Mutations in a nanobody against a Bacteroides DUF4325 domain-containing protein

Target sequence: MKNVVLLKDILKDNQYPEAGVLLFKIAKEAIDNGETLILNMCEVESVPTVFMNTSFGELIASYGVEKTKKVFLFKSITKAQVQRIRKYFADYENIVMKKD

Starting nanobody, numbered sequentially along the chain: QVQLQESGGGLVQAGGSLRLSCAASGSGFSIYYAGWYRQAPGKQRELVAHSYSSGSTSYADSVKGRFTISRDNAKNTVYLQMNSLKPEDTAVYYCNAILRSSSGTFRVYWGQGTQVTVSS

Predicted structure:
Amino acid sequence: MKNVVLLKDILKDNQYPEAGVLLFKIAKEAIDNGETLILNMCEVESVPTVFMNTSFGELIASYGVEKTKKVFLFKSITKAQVQRIRKYFADYENIVMKKD
Amino acid sequence: QVQLQESGGGLVQAGGSLRLSCAASGSGFSIYYAGWYRQAPGKQRELVAHSYSSGSTSYADSVKGRFTISRDNAKNTVYLQMNSLKPEDTAVYYCNAILRSSSGTFRVYWGQGTQVTVSS
């Protein structure tokens, strides 16, 4: 069964920290069930760091980088957004390594 | 098209109880996640209780043992039973729901809020 999130809908009605927590909640269940989640980026211009902290960051803290990368299938994403998200994951890994 | 309607708020004396309800209008959806949030004047909105479709529930420390989240999937309704109310519980309470359509699309909804006032 397909799992789809229209990210614009989450961002429309929520402050960025809360929007990230909502995405975390959906993705957590998908990871726990061994499923993937289509994250549709249509009409999303930017993804603020505070949103990524409460979504991707919390998922990485809970499941690690690899499961977090694997749960998402991005749709309608721009090259700039791909680079920003890749940088976020790389920066997160550097922060964790320095704390170790 | 889908709307969340909260009810059950009001004025109650400390030590009293209230039951909040949040009804999702429409059909063709299941409740994937439901949560109750509250916001007191001058404070940020905070999570009070939430429930996943798996049956997993969690509560803020400040309400554990006093509040119970439950749901009736047949009525697409989520409840918050609030017992042993304290003046510190005074806030606008918001329902938040993540609904999953039969096609597998998730949509997020917020209610307009219901005032809860606990007098000392």

All structures and binding effects here are computed predictions, not measurements.

(1) The first mutation is V to P at position 108, in CDR3. The starting design has no reliable pose, so V108 has no assignable contacts. Carrying proline, the binder is predicted to bind more strongly. P108 rests against the target's helical I10 and L22, where its rigid, nonpolar ring may both supply contact and steady the loop. This variant becomes the template, the best design so far, on which further mutations are made.

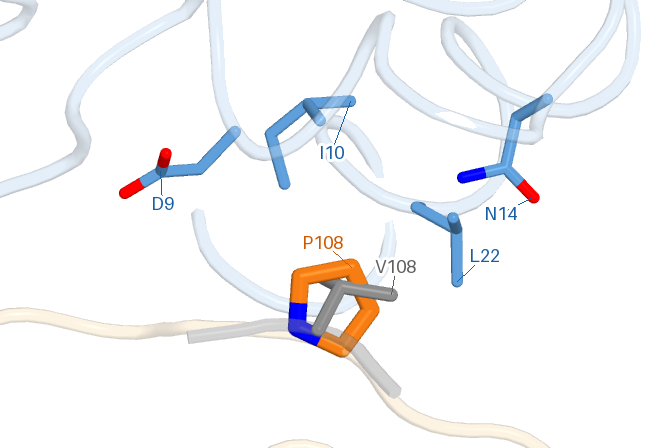
V to P at position 108 with target D9, I10, N14 and L22; in close-ups the old side chain is gray, the new one orange and the target's residues blue. Dashes in these pictures mark polar contacts in a single prediction; the text follows the consensus of the predictions, so the two can differ.

(2) Next is N to M at position 96, in CDR3, where asparagine grazes the target's L22 and K25. Predicted affinity declines from that of the template. The variant has no dependable pose; methionine may be too long for this spot.

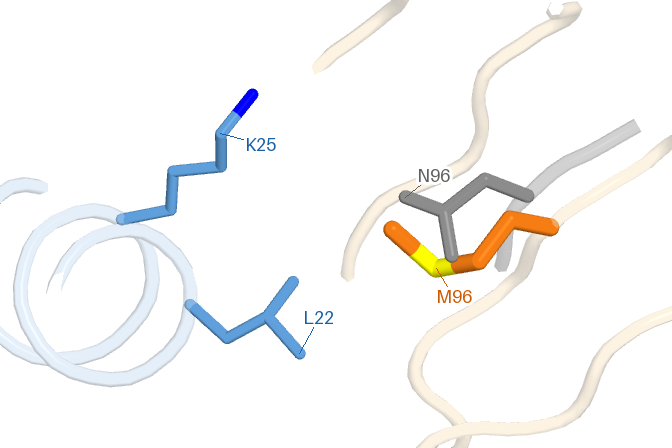
N to M at position 96, with target L22 and K25.

(3) The mutation I to F at position 98 replaces a CDR3 side chain lying against the target's helical L22, K25 and I26. Compared with the template, modeled binding is judged far worse. No credible pose emerges, suggesting that a broad, flat ring cannot fit where the branched isoleucine does.

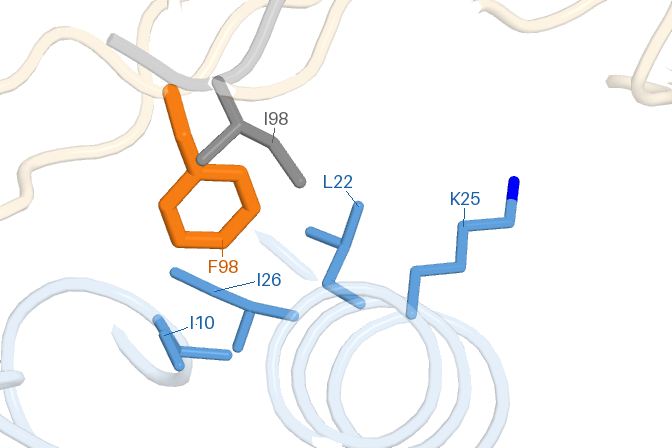
I to F at position 98, with target I10, L22, K25 and I26.

(4) In CDR1, Y to W at position 33 replaces a tyrosine that lies against the target's K25 and hydrogen-bonds to it. The resulting interaction is predicted to be weaker than the template's. Its geometry is uncertain, but tryptophan lacks the hydroxyl and may be too bulky.

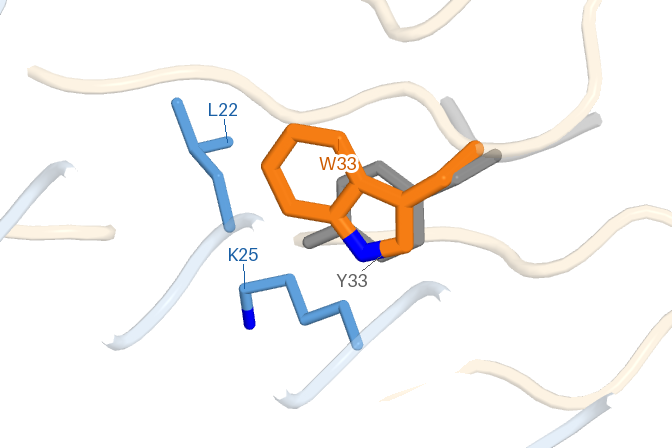
Y to W at position 33, with target L22 and K25.

(5) The mutation R to L at position 107 concerns a CDR3 arginine that contacts the target's D9 and forms a salt bridge with it. Computed affinity falls below the template's. The binder cannot be placed reliably, plausibly because leucine offers the aspartate no opposite charge.

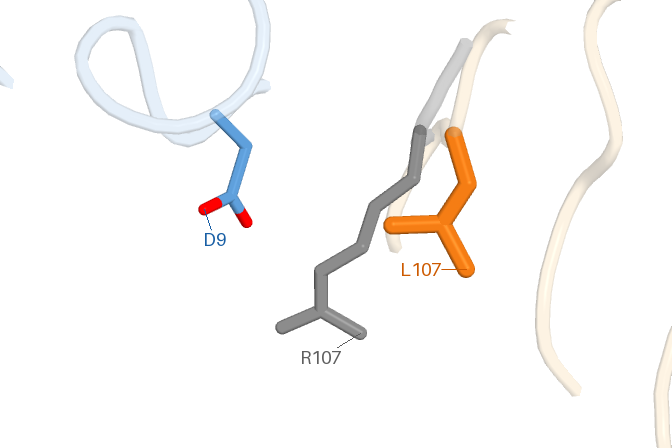
R to L at position 107, with target D9.

(6) With G to Y at position 104, the change falls on a CDR3 residue whose backbone hydrogen-bonds to that of the target's V4, in a strand. Modeled binding is judged worse than the template's, and the pose is unresolved. Glycine may permit a backbone shape or close approach that tyrosine hinders.

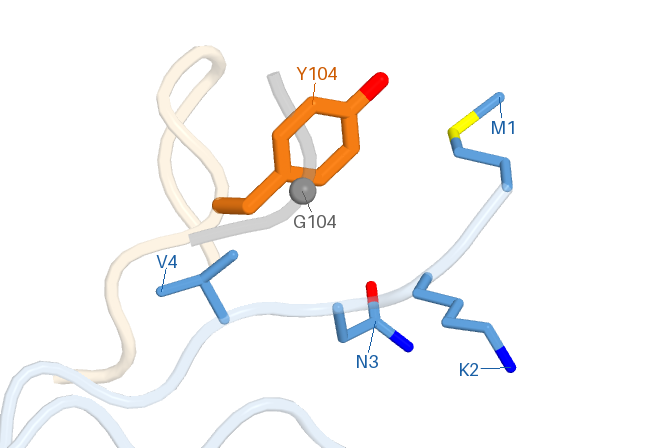
G to Y at position 104, with target M1, K2, N3 and V4.

(7) The same glycine, paired with target V4, undergoes G to I at position 104. With isoleucine, the binder is expected to bind far more weakly than the template, again without a trustworthy pose. Both replacements suggest little tolerance for bulk, and branching beside the backbone may be especially restrictive.

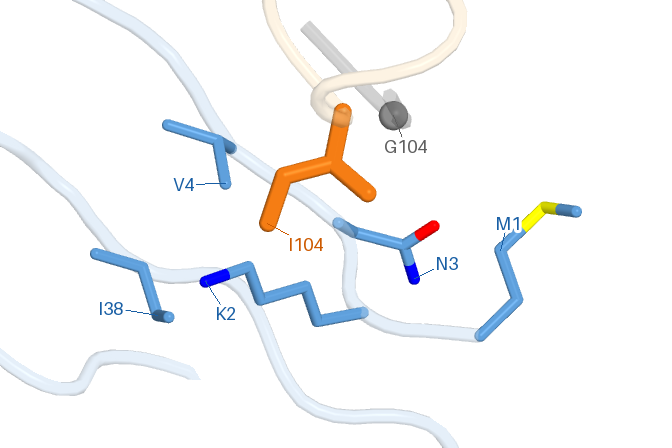
G to I at position 104, laid onto the earlier design's pose, with target M1, K2, N3, V4 and I38.

(8) In CDR1, Y to F at position 32 removes a hydroxyl. The tyrosine contacts the target's I26 and E29 and hydrogen-bonds to the I26 backbone. Predicted affinity improves greatly over the template's. F32 lies against K25, I26 and E29, although that hydrogen bond is gone, as is one from binder S54 to E29. The ring may settle better along the helix without a polar group to accommodate. F32 joins P108 in the template.

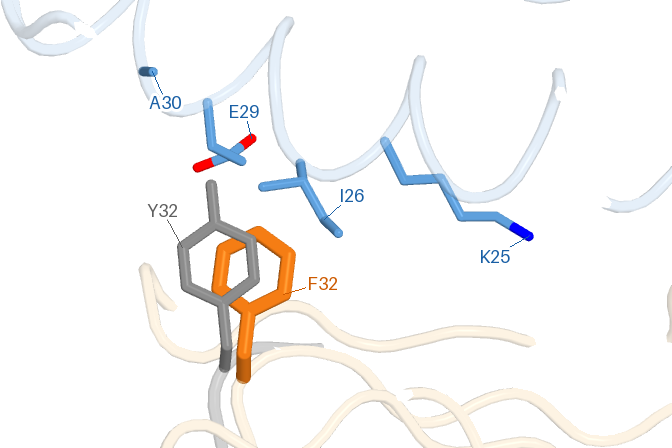
Y to F at position 32, with target K25, I26, E29 and A30.

(9) The mutation T to M at position 105 lengthens a CDR3 side chain that only brushes the target's V4. Against the template, computed binding is judged far worse. M105 nevertheless packs against both V4 and L6, so the contacts do not explain the loss. Threonine's preference for an extended backbone could matter beside the target strand.

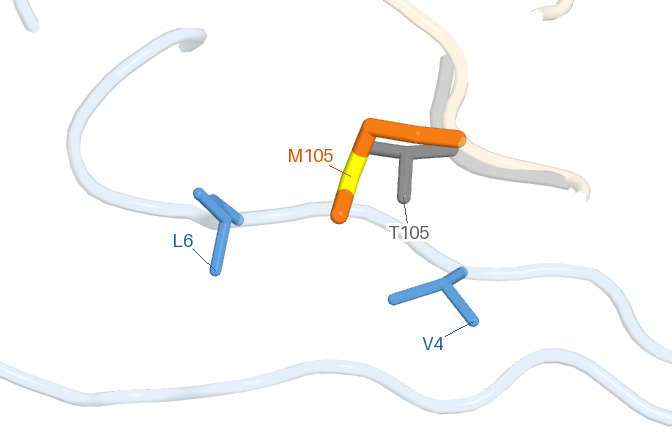
T to M at position 105, with target V4 and L6.

(10) In CDR2, S to T at position 54 adds a methyl group to a residue in marginal contact with the target's E29. The predicted interaction is weaker than the template's. T54 remains marginal, and binder P108 gains contact with target D9; neither observation accounts for the decline.

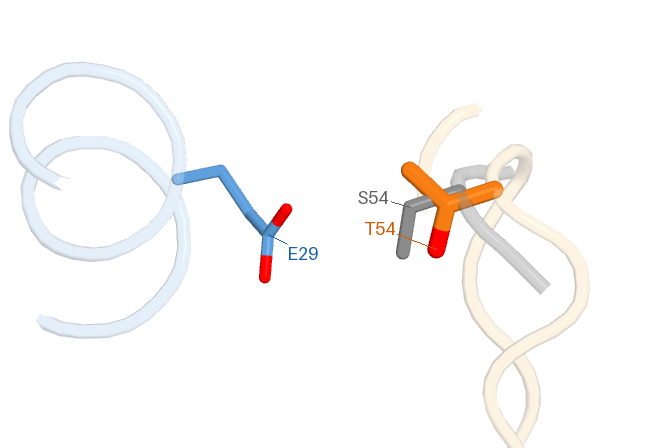
S to T at position 54, with target E29.

(11) The mutation I to F at position 98 returns, now alongside F32, with isoleucine still against the target's L22, K25 and I26. Predicted affinity drops sharply from the template's, and no reliable pose is found. The same result in both backgrounds points to a local shape requirement.

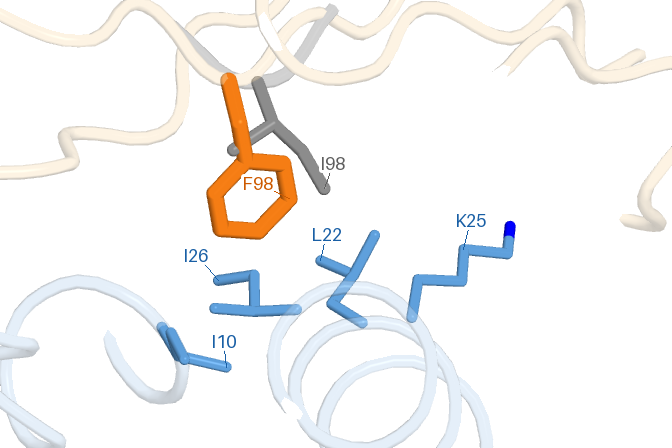
I to F at position 98 in the F32 background, with target I10, L22, K25 and I26.

(12) The arginine salt-bridged to the target's D9 undergoes R to Y at position 107. Modeled binding is judged far worse than the template's. Y107 scarcely reaches D9, and the bridge is absent. As with leucine, loss of the positive charge is the likely cause.

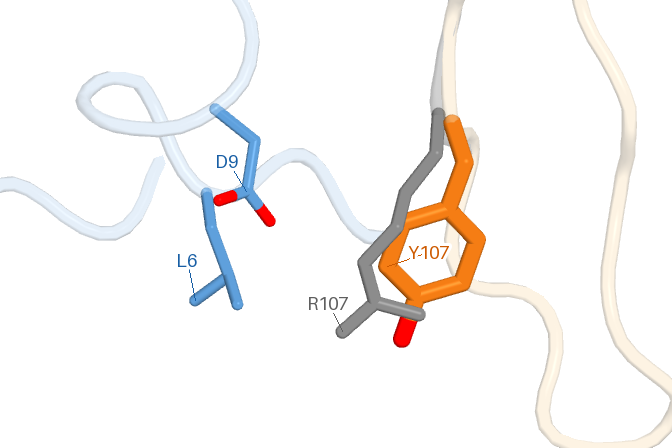
R to Y at position 107, with target L6 and D9.

(13) In CDR3, R to Y at position 100 replaces an arginine that contacts the target's M1 and hydrogen-bonds to N3 and the K2 backbone. The variant is expected to bind much more weakly than the template. Y100 retains only a hydrogen bond to N3. Arginine's flexibility and multiple donors probably let it span the target's N terminus as tyrosine cannot.

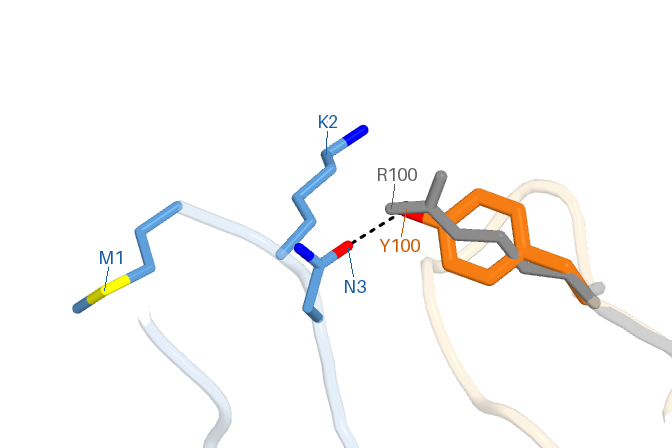
R to Y at position 100, with target M1, K2 and N3.

(14) Next comes Y to N at position 33. In the current template, this tyrosine lies against the target's K25 without the earlier hydrogen bond. Computed affinity declines steeply, and the pose becomes uncertain. Asparagine is probably too small and polar to replace a ring against the lysine's hydrocarbon chain.

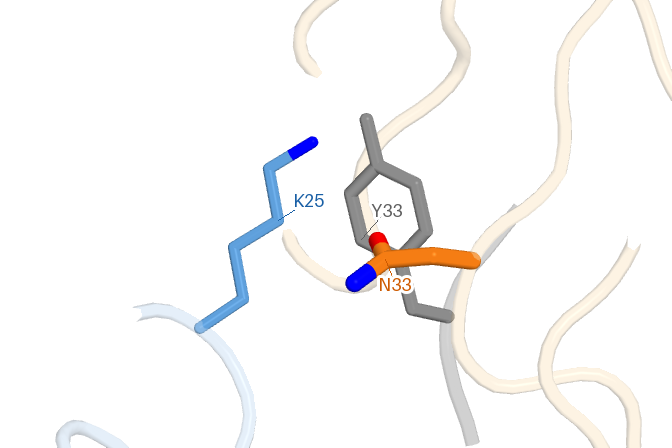
Y to N at position 33, with target K25.

(15) The mutation Y to I at position 33 puts an aliphatic side chain in place of that same ring beside target K25. Modeled binding is judged far worse than the template's, with no dependable pose. Taken with tryptophan and asparagine, this suggests that tyrosine's particular size and shape matter, and that hydrophobicity alone is insufficient.

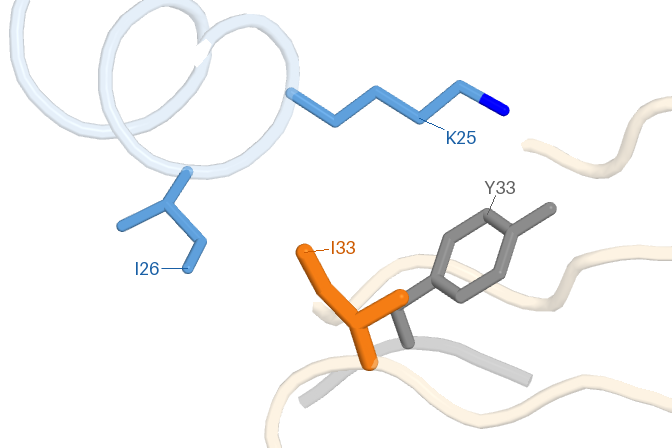
Y to I at position 33, with target K25 and I26.

(16) In CDR3, F to W at position 106 enlarges a ring that contacts the target's N3, V5 and I26, while its backbone pairs with V4. Carrying tryptophan, the binder is predicted to bind more strongly than the template. W106 keeps the backbone pairing and the N3 and I26 contacts, and adds E29 contact and a hydrogen bond to N3. Its V5 contact is lost, as is that of binder F32 with I26. The indole probably suits this partly polar site between strand and helix by offering both a broad face and a donor. The mutation is retained.

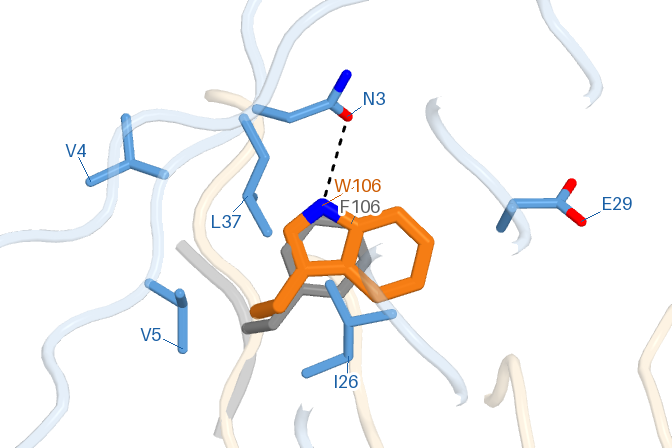
F to W at position 106, with target N3, V4, V5, I26, E29 and L37.

The best design combines F32, W106 and P108. It has a confidently modeled interface and is predicted to bind far better than the starting nanobody.

Final sequence: QVQLQESGGGLVQAGGSLRLSCAASGSGFSIFYAGWYRQAPGKQRELVAHSYSSGSTSYADSVKGRFTISRDNAKNTVYLQMNSLKPEDTAVYYCNAILRSSSGTWRPYWGQGTQVTVSS

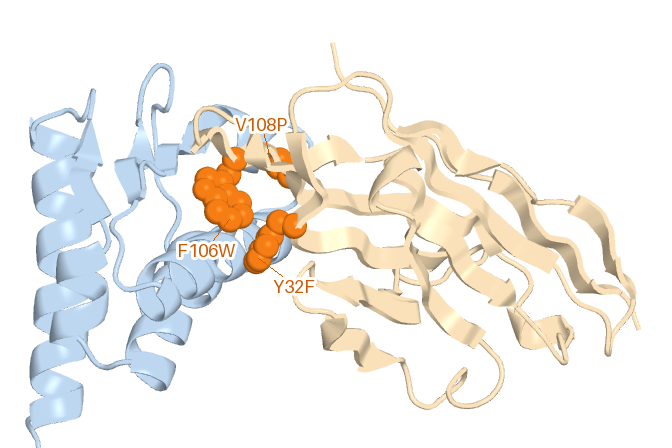
The whole final complex, with the target pale blue, the binder pale orange and side chains that differ from the start as orange spheres.

Along the target helix bearing L22, K25, I26 and E29, the predictions favor closely fitted nonpolar and aromatic side chains: binder I98 against the first three, F32 against K25 and E29, and Y33 against K25. Binder P108 covers target D9, I10 and L22. Binder Y52 also contacts K25, and framework W110 hydrogen-bonds to target N14, though neither was varied.

At the target's N-terminal strand, the predictions favor backbone pairing with V4 through binder G104 and W106, with the indole also engaging N3 and the helix. They favor arginine at 100 for hydrogen bonds to target K2 and N3, and at 107 for the salt bridge to D9.

They disfavor bulk at binder position 104, phenylalanine at 98, the tyrosine hydroxyl at 32, and the tested replacements of Y33 and either arginine. Enlarging the lightly engaged residues at 54, 96 and 105 also lowers predicted affinity, even where it adds contact.